Designing an antibody Fv against CspG

The target is cold shock-like protein CspG from Escherichia coli.

Target sequence (residues carry no prefix): MSNKMTGLVKWFNADKGFGFITPDDGSKDVFVHFTAIQSNEFRTLNENQKVEFSIEQGQRGPAAANVVTL

Starting Fv (heavy chain H: and light chain L:, each numbered sequentially): VH: EVQLVESGGGLVKPGGSLRLSCAASGFTFSDFDFHWVRQTPEKRLEWVATIRVLTGKTYFPDSVKGRFTISRDNAKNSLYLQMNSLRAEDTAVYYCARERPSPDAGDIGSRFVWGQGTTVTVSS VL: DIVMTQTPLSLSVTPGQPASISCKSSQRLLDELGYNLLNWYLQKPGQSPQLLIYYASKRESGVPDRFSGSGSGTDFTLKISRVEAEDVGVYYCMQDYDSPYTFGGGTKVEIK

The predicted pose of the binder on its target:
């Protein structure tokens, strides 16, 4: 089942390679690690970047997966 | 099985140079940040270098800044520490370490995976 | 630099008895996400350090549940509910909140 969602990057720390996405549906902010980003050129995100993603359970709770910039 | 194997330690005179290597296997090397951590003869642990995979930026404490450099070669799955202008206080066992967070979105958290260590002795 | 102060410097513990190790940091280790960036390592004799606890209270996979971490901000504690022979070694706390990353001075745990 596809749990694809959209949202805006709340912030992203490019040095440590992680940040948070605020889902458009109003649910809780979701952790994103740079390795979840499906771009070969840029594995960073910018504040307010629109993204599509799914949610998976990580060690620290739910985390974004298959993140695509829109 | 995750492995980190350090090499290149030895005896060197003050003012000399040494290059440490860390060969990695059992994981996707290019997904992780790496560090060097040393343990003094008094058993104190001191972080001495970081390289961030995403940005390529490197970080050092003041005690080694300007004398040590850290680099990685993703094609060889290898991490390096170049140590210049060595001093007696640089005598230690040097460990390479893989840092968190895990690249997986699963329930495996980041963990420091330490190598076996390589001994550097700086003395006249 | 963030100074990490461990107490005690050593413990001699009767097998089966509890042990408690304190780690205090010179500044708060709570990040903007609500995590305490405080880790506990054990170095057994002749071995490299191994991770026991991360985020102050999370057990690493494979670590027995007799190990527990607690605390927040600047005051942290590692507890061993029943010390076993395999638990001997030197315990270190470590912060990865801010550069340079720093370790506590270590606590040696022995069986007596």
């Amino acid at each position: 089942m596809s749990n694809k969602m959209t949202g805006l990057v709340k912030w992203f720390n490019a040095d440590k390679g992680f940040g948070f996405i605020t889902p458009d549906d109003g649910s809780k902010d979701v952790f994103v690690h740079f390795t979840a980003i499906q771009s070969n050129e840029f594995r960073t995100l910018n504040e307010n970047q629109k993204v599509e993603f799914s949610i998976e359970q990580g060690q620290r709770g739910p985390a974004a997966a298959n993140v695509v910039t829109l | 099985e995750v492995q980190l194997v350090e090499s290149g330690g030895g005896l060197v005179k003050p003012g000399g140079s040494l290059r440490l290597s860390c060969a990695a296997s059992g994981f996707t090397f290019s997904d992780f940040d790496f560090h060097w951590v040393r343990q003094t003869p008094e058993k104190r642990l001191e972080w001495v270098a970081t390289i961030r995979v995403l940005t390529g930026k490197t970080y050092f404490p003041d005690s080694v800044k300007g004398r040590f450099t850290i680099s990685r070669d993703n094609a060889k799955n290898s991490l390096y520490l170049q140590m210049n202008s060595l001093r007696a206080e640089d005598t230690a066992v040097y460990y390479c370490a893989r840092e968190r967070p895990s690249p997986d979105a699963g329930d495996i958290g980041s963990r420091f995976v330490w190598g076996q260590g390589t001994t550097v002795t700086v003395s006249s | 630099d963030i100074v990490m102060t461990q107490t005690p410097l050593s413990l001699s513990v009767t097998p089966g008895q509890p042990a408690s190790i304190s780690c205090k940091s010179s500044q708060r280790l709570l990040d903007e996400l609500g995590y305490n960036l405080l880790n506990w390592y054990l170095q057994k004799p002749g071995q490299s350090p191994q991770l026991l606890i991360y985020y102050a209270s999370k057990r690493e996979s494979g670590v027995p549940d007799r190990f527990s971490g607690s605390g927040s901000g600047t005051d942290f504690t590692l507890k061993i509910s029943r010390v076993e022979a395999e638990d001997v070694g030197v315990y270190y706390c470590m912060q990865d909140y801010d550069s340079p990353y720093t370790f506590g001075g270590g606590t040696k745990v022995e069986i007596k």

Every structure and outcome here comes from computed predictions, not from measurements.

1. With H:S30->K/H:K57->R/H:G106->W/L:Y35->D, the binder is predicted to grip the target slightly better. The starting design has no reliable pose, but here H:W106 in CDR-H3 lays its broad ring against F31, G61 and P62, and L:D35 in CDR-L1 forms a salt bridge with R60. These contacts may outweigh the placement of positive H:K30 near positive R43, while H:R57 only grazes D15. All four replacements carry forward, and this variant becomes the incumbent.

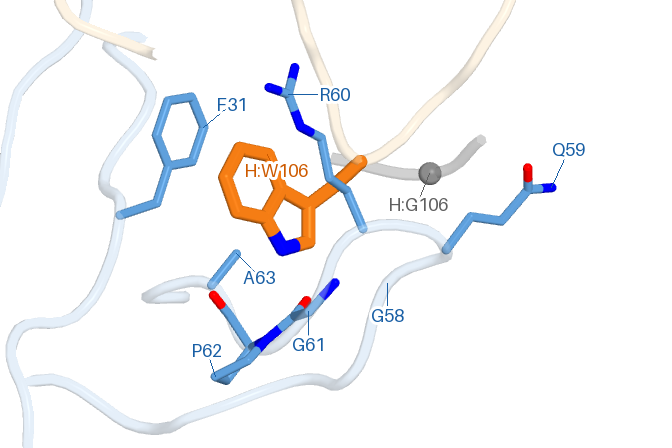
H:G106->W beside target F31 and G58 through A63, with the old binder laid onto the new pose, the old side chain gray, the new one orange and target residues blue. Dashes in these pictures mark polar contacts in a single prediction; the text counts only contacts that most of the models share.

2. H:P101->L/L:D35->Y on the binder: predicted binding is down against the incumbent. H:P101 in CDR-H3 rests on F34 and L:D35 pairs with R60, whereas the variant cannot be placed with confidence. Losing the rigid proline, the negative charge or both could be responsible.

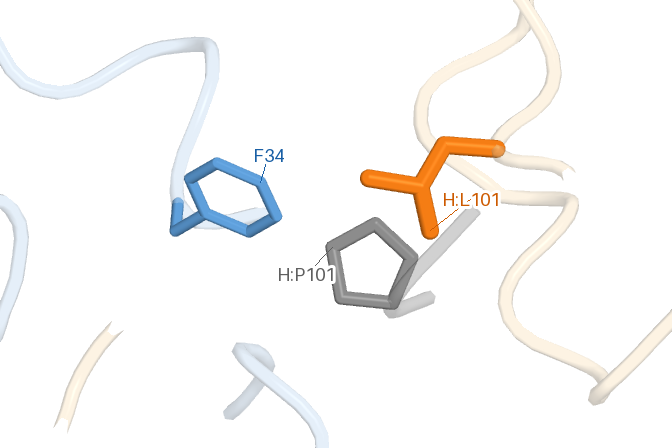
H:P101->L near target F34, with the old binder laid onto the new pose.

3. Per the model, H:W106->I leaves affinity for the target about unchanged. The smaller isoleucine lies against Q59 and R60 in place of F31, G61 and P62. Elsewhere, H:P101 gains a backbone hydrogen bond to H33, and H:D31 loses its salt bridge with R43. Gains and losses seem to cancel, and the tryptophan stays.

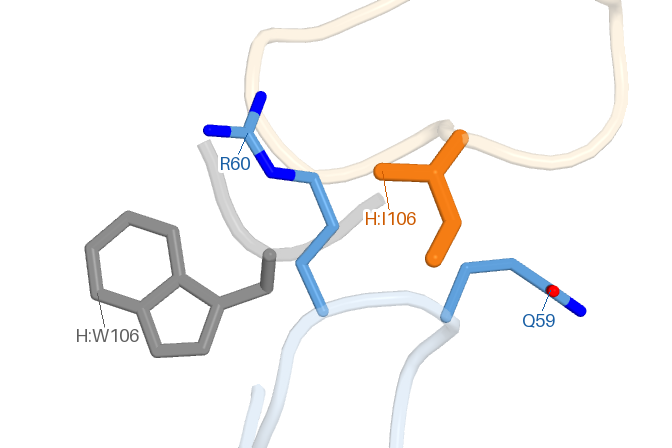
H:W106->I beside target Q59 and R60, with the old binder laid onto the new pose.

4. The H:K30->S/H:W106->G variant is expected to bind about as well as the incumbent. Both positions return to their starting residues, and the pose shifts. H:S30 trades the charge conflict with R43 for a backbone hydrogen bond, and H:G106 makes another to R60. H:A105 settles onto F31, perhaps covering for the missing ring. Neither reversion is kept.

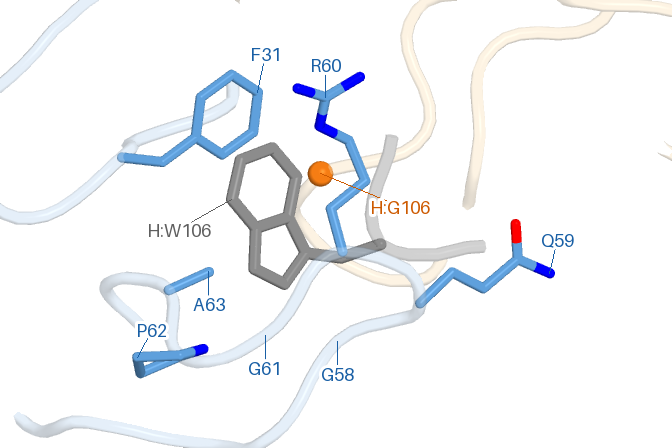
H:W106->G beside target F31 and G58 through A63.

5. Given H:L54->M, modelled binding to the target drops. This CDR-H2 leucine nestles among A14, F34, R43 and T44, and with methionine no dependable pose emerges. Both residues are hydrophobic, so the site may prefer a compact, branched shape to a longer, more flexible one. Leucine remains.

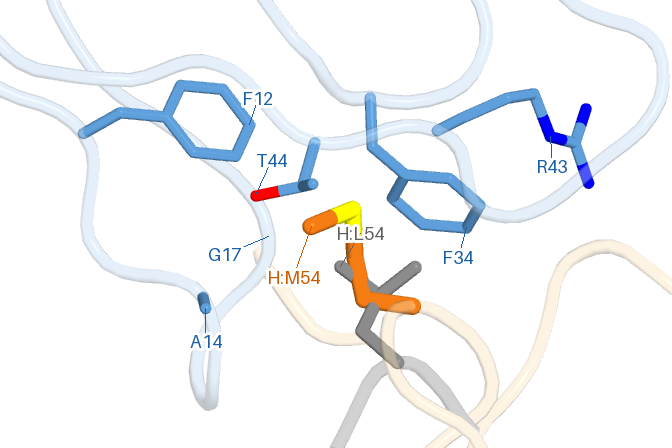
H:L54->M among target F12, A14, G17, F34, R43 and T44.

6. With H:K30->R/H:L54->I/H:T55->S/H:S102->G, the predicted grip is about the same. In the incumbent, H:K30 lies near R43, H:L54 fills its site by F34, H:T55 touches A14 and hydrogen-bonds to D15, and H:S102 meets F18. The replacements are mostly conservative, but the new pose is too uncertain for contacts to explain the tie. None is adopted.

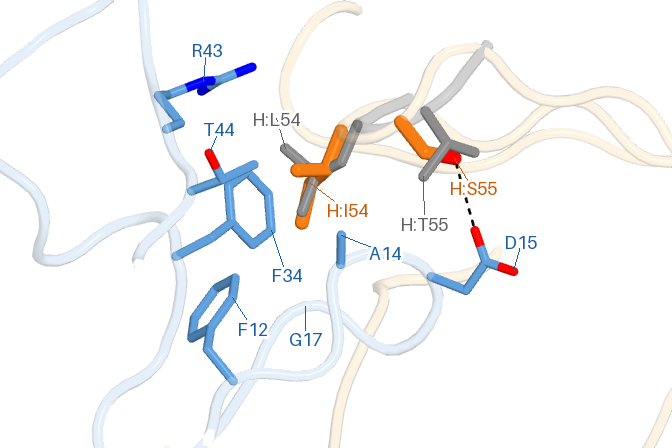
H:L54->I/H:T55->S near target residues including A14, D15, F34 and R43.

7. H:R52->K on the binder: computed binding is up on the incumbent. Arginine at this CDR-H2 position forms a salt bridge with D15, while lysine stays against that residue and hydrogen-bonds to its backbone. The smaller positive group may let the Fv seat more snugly, since H:I108 now reaches F18 and F31, and L:E32 gains a salt bridge with K16. Lysine carries forward.

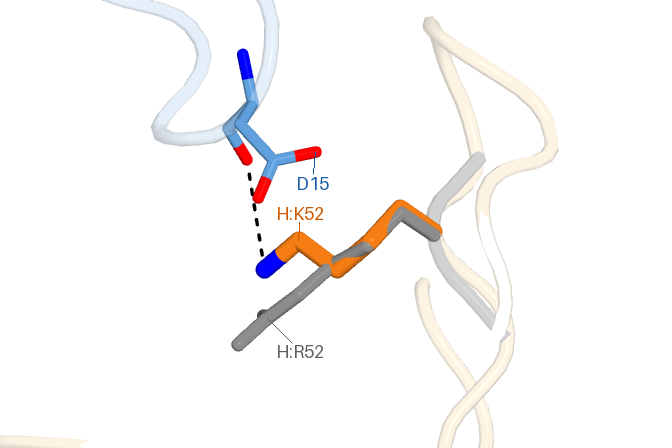
H:R52->K beside target D15.

8. Per the model, H:V53->I/H:A105->P probably lowers affinity. H:V53 sits against F34, which the larger isoleucine only brushes. H:P105 makes firmer contact with A63 than alanine does, but H:L54 loses touch with F12. Extra bulk at H:53 may be unsettling CDR-H2, though this pair cannot separate the two effects. The incumbent stands.

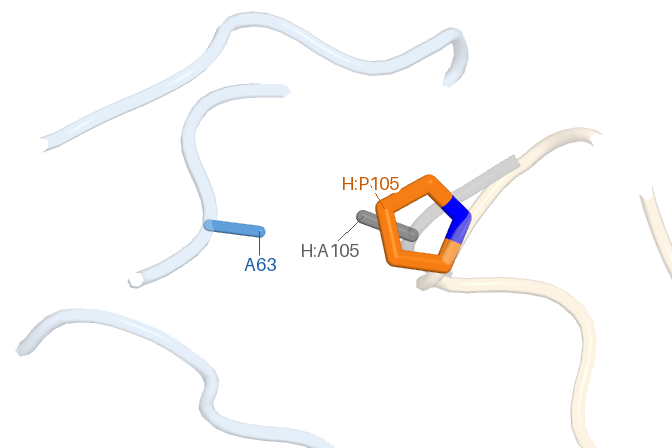
H:A105->P beside target A63.

9. The H:K52->N/H:V53->L/H:L54->Q/H:W106->M variant is predicted to bind far less avidly than the incumbent. It removes the positive charge beside D15, enlarges the residue on F34 and puts a polar amide in the leucine's site by F12 and F34. It also gives up the ring that meets F20 and F31. No reliable pose remains, and the set is discarded with no single culprit identified.

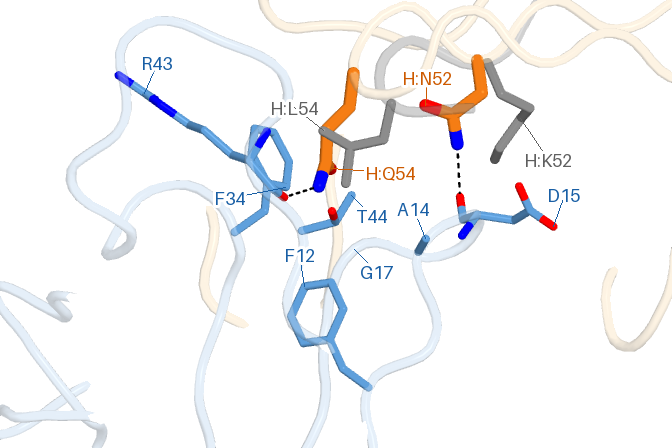
H:L54->Q/H:K52->N near target residues including F12, A14, D15 and F34.

10. Given H:D31->Q/H:T55->L/H:I108->V/L:E32->V, predicted binding drops sharply. The acids that pair with R43 and K16 both become neutral, H:55 loses the hydroxyl suited to bonding with D15, and H:108 offers less surface to F18 and F31. Any of these could matter, but the variant has no trustworthy pose to examine. All four are left behind.

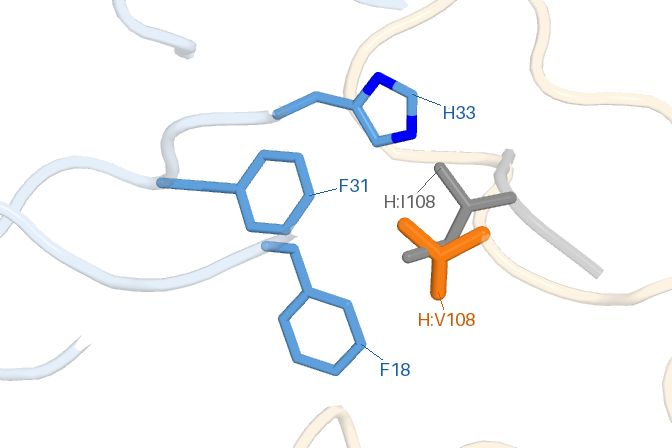
H:I108->V beside target F18, F31 and H33.

11. With H:W106->R, the binder is modelled to grip about the same. Arginine's long side chain keeps contact with F31, R60 and G61, gives up F20 and adds A63. It hydrogen-bonds to the backbone of R60, where tryptophan uses those of G61 and P62. A new salt bridge from H:D107 to R60 may offset the one lost between H:D31 and R43. Tryptophan keeps its place.

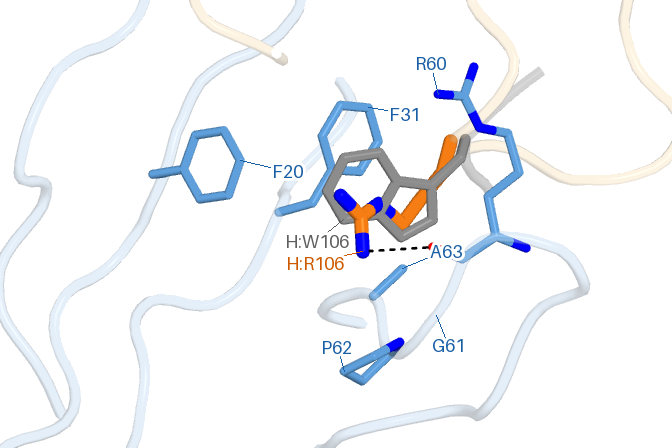
H:W106->R beside target F20, F31 and R60 through A63.

12. H:V53->I on the binder: predicted binding is down against the incumbent. Valine rests on F34, and one extra carbon is enough to leave the pose uncertain. This suggests a close fit with little spare room, and it makes isoleucine a plausible cause of the probable decline in variant 8. Valine stays.

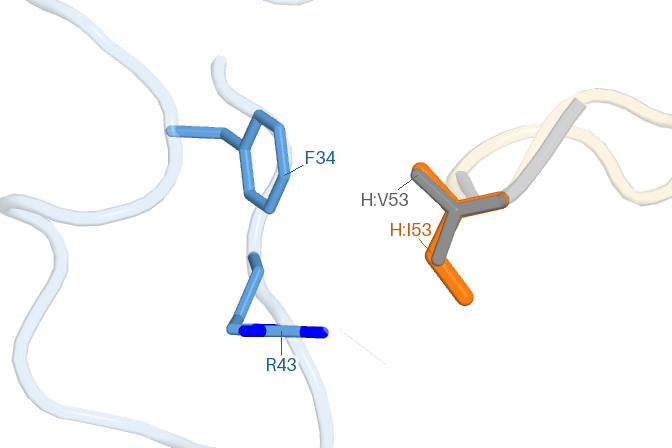
H:V53->I near target F34 and R43.

13. Per the model, H:R100->F/H:A105->P boosts affinity for the target. Where alanine only skims F31 and A63, H:P105 presses against G58 and A63, and L:E32 also gains contact with F18. Neither residue at H:100 touches the target consistently. Proline may both fill space and stiffen CDR-H3, while phenylalanine could act through loop shape or reduced positive charge. Their shares are unknown, and both join the incumbent.

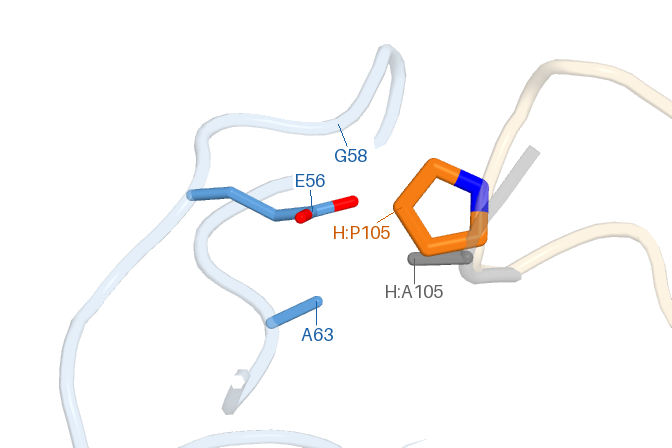
H:A105->P beside target E56, G58 and A63.

14. The H:S102->G variant is expected to bind more avidly than the incumbent. Neither serine nor glycine holds a lasting target contact here, so the effect looks indirect. Glycine permits backbone angles that may help CDR-H3 settle around R60: H:D104 now touches it and hydrogen-bonds to its backbone, and H:D107 forms a salt bridge with it. In exchange, H:P105 leaves G58 and H:W106 loses its hydrogen bond to G61. Glycine is kept.

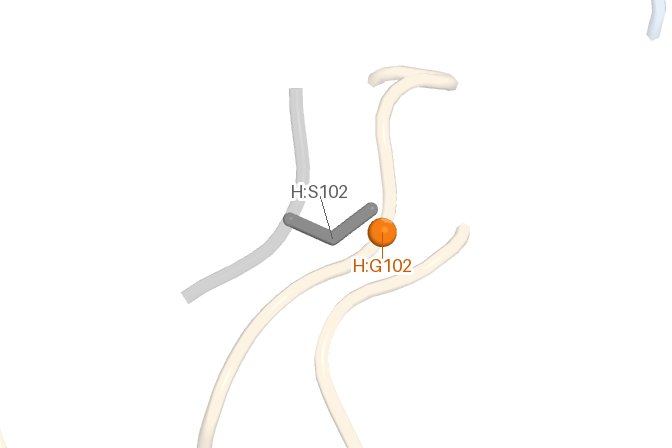
H:S102->G, with no target residue close enough to be drawn.

15. Given H:Y59->R/H:W106->Y, computed binding falls steeply. H:Y59 lies against D15 and hydrogen-bonds to it, whereas arginine finds no stable partner. H:Y106 retains most of the tryptophan's contacts but misses F20. H:K52 also loses its bond to the D15 backbone, and a new salt bridge from H:R57 to D15 apparently cannot compensate. Either replacement could be at fault, and neither is retained.

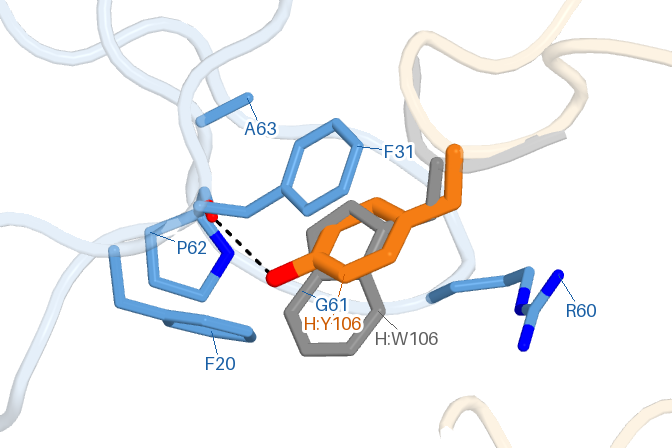
H:W106->Y beside target F20, F31 and R60 through A63.

16. With H:K52->R/H:R57->K, the binder is predicted to grip far worse. H:R52 only grazes D15, without lysine's backbone hydrogen bond, and H:T55 loses its own bond to D15. H:57 makes scant contact with either side chain. The charges are unchanged, so side-chain shape is the likelier cause, and variant 7 points toward H:52. The incumbent holds.

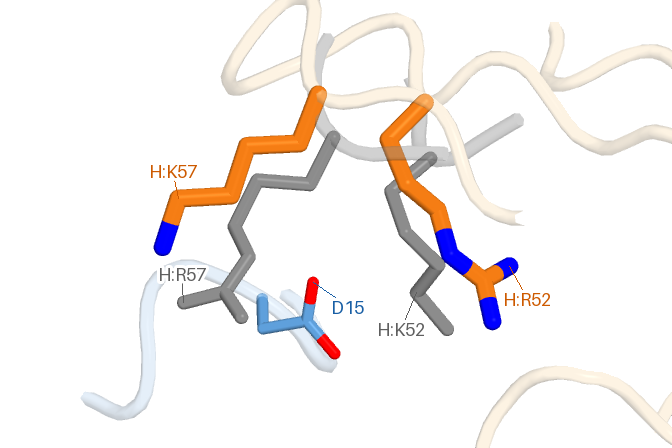
H:K52->R/H:R57->K beside target D15.

17. H:K52->Y/H:D104->Q/H:W106->E/H:I108->N on the binder: predicted binding is far below the incumbent's. H:W106 and H:I108 together cover F18, F20 and F31, but their polar successors hold no steady contact. H:Y52 touches D15 without the hydrogen bond, and H:Q104 moves from Q59 and R60 to F31 and H33 as the pose shifts. Losing hydrophobic cover on the aromatic patch plausibly contributes, and the set is rejected.

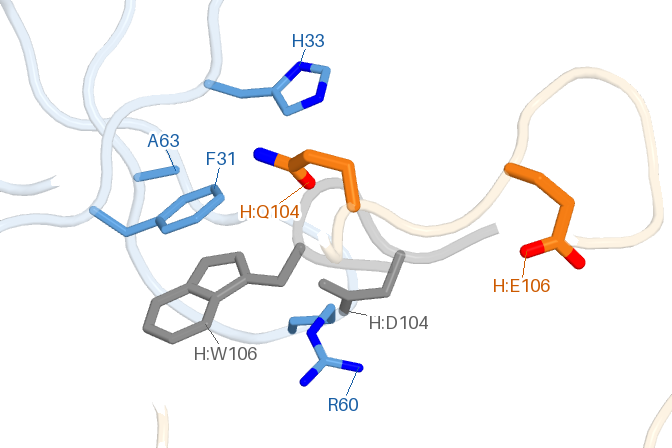
H:D104->Q/H:W106->E near target F31, H33, R60 and A63, with the old binder laid onto the new pose.

The best design overall is variant 14, which carries H:S30->K/H:R52->K/H:K57->R/H:R100->F/H:S102->G/H:A105->P/H:G106->W/L:Y35->D. It is predicted to bind far better than the starting design, with moderate confidence in the modelled interface.

Final sequence: VH: EVQLVESGGGLVKPGGSLRLSCAASGFTFKDFDFHWVRQTPEKRLEWVATIKVLTGRTYFPDSVKGRFTISRDNAKNSLYLQMNSLRAEDTAVYYCAREFPGPDPWDIGSRFVWGQGTTVTVSS VL: DIVMTQTPLSLSVTPGQPASISCKSSQRLLDELGDNLLNWYLQKPGQSPQLLIYYASKRESGVPDRFSGSGSGTDFTLKISRVEAEDVGVYYCMQDYDSPYTFGGGTKVEIK

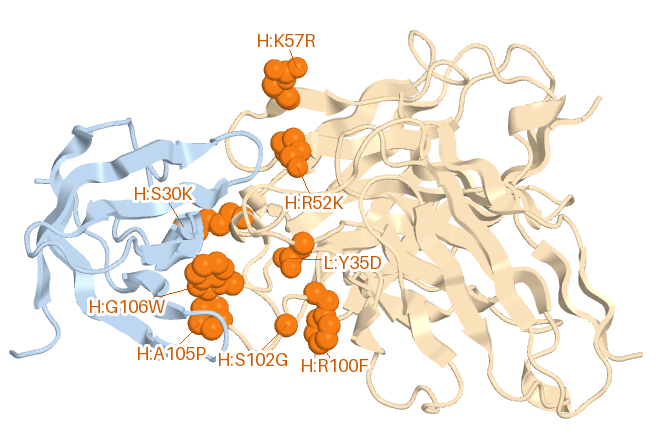
The whole final complex, with the target pale blue, the binder pale orange and the side chains that differ from the start as orange spheres.

The predictions favor a binder that covers CspG's aromatic patch of F18, F20 and F31 with hydrophobic side chains, here H:W106, H:I108 and L:L33. H:106 has some latitude, since isoleucine and arginine each tie with tryptophan in earlier incumbents. The site around F34 appears stricter, preferring compact, branched H:V53 and H:L54.

Around these patches, the predictions favor well-placed polar partners. Target D15 takes hydrogen bonds from H:K52, H:T55 and H:Y59. Acidic residues meet the target's positive charges, with H:D31 at R43, L:E32 at K16, and H:D107 and L:D35 at R60, whose backbone also bonds to H:D104. Loop shape seems to count too, with glycine favored at H:102, and proline at H:105 when accompanied by H:F100.

The clearest things to avoid are arginine at H:52, isoleucine at H:53 and methionine at H:54, each predicted to bind less well despite looking conservative. Neutralizing the acids, removing the hydrogen-bond donors around D15 or making the hydrophobic contacts polar also looks unfavorable, although that evidence comes from variants with several replacements at once.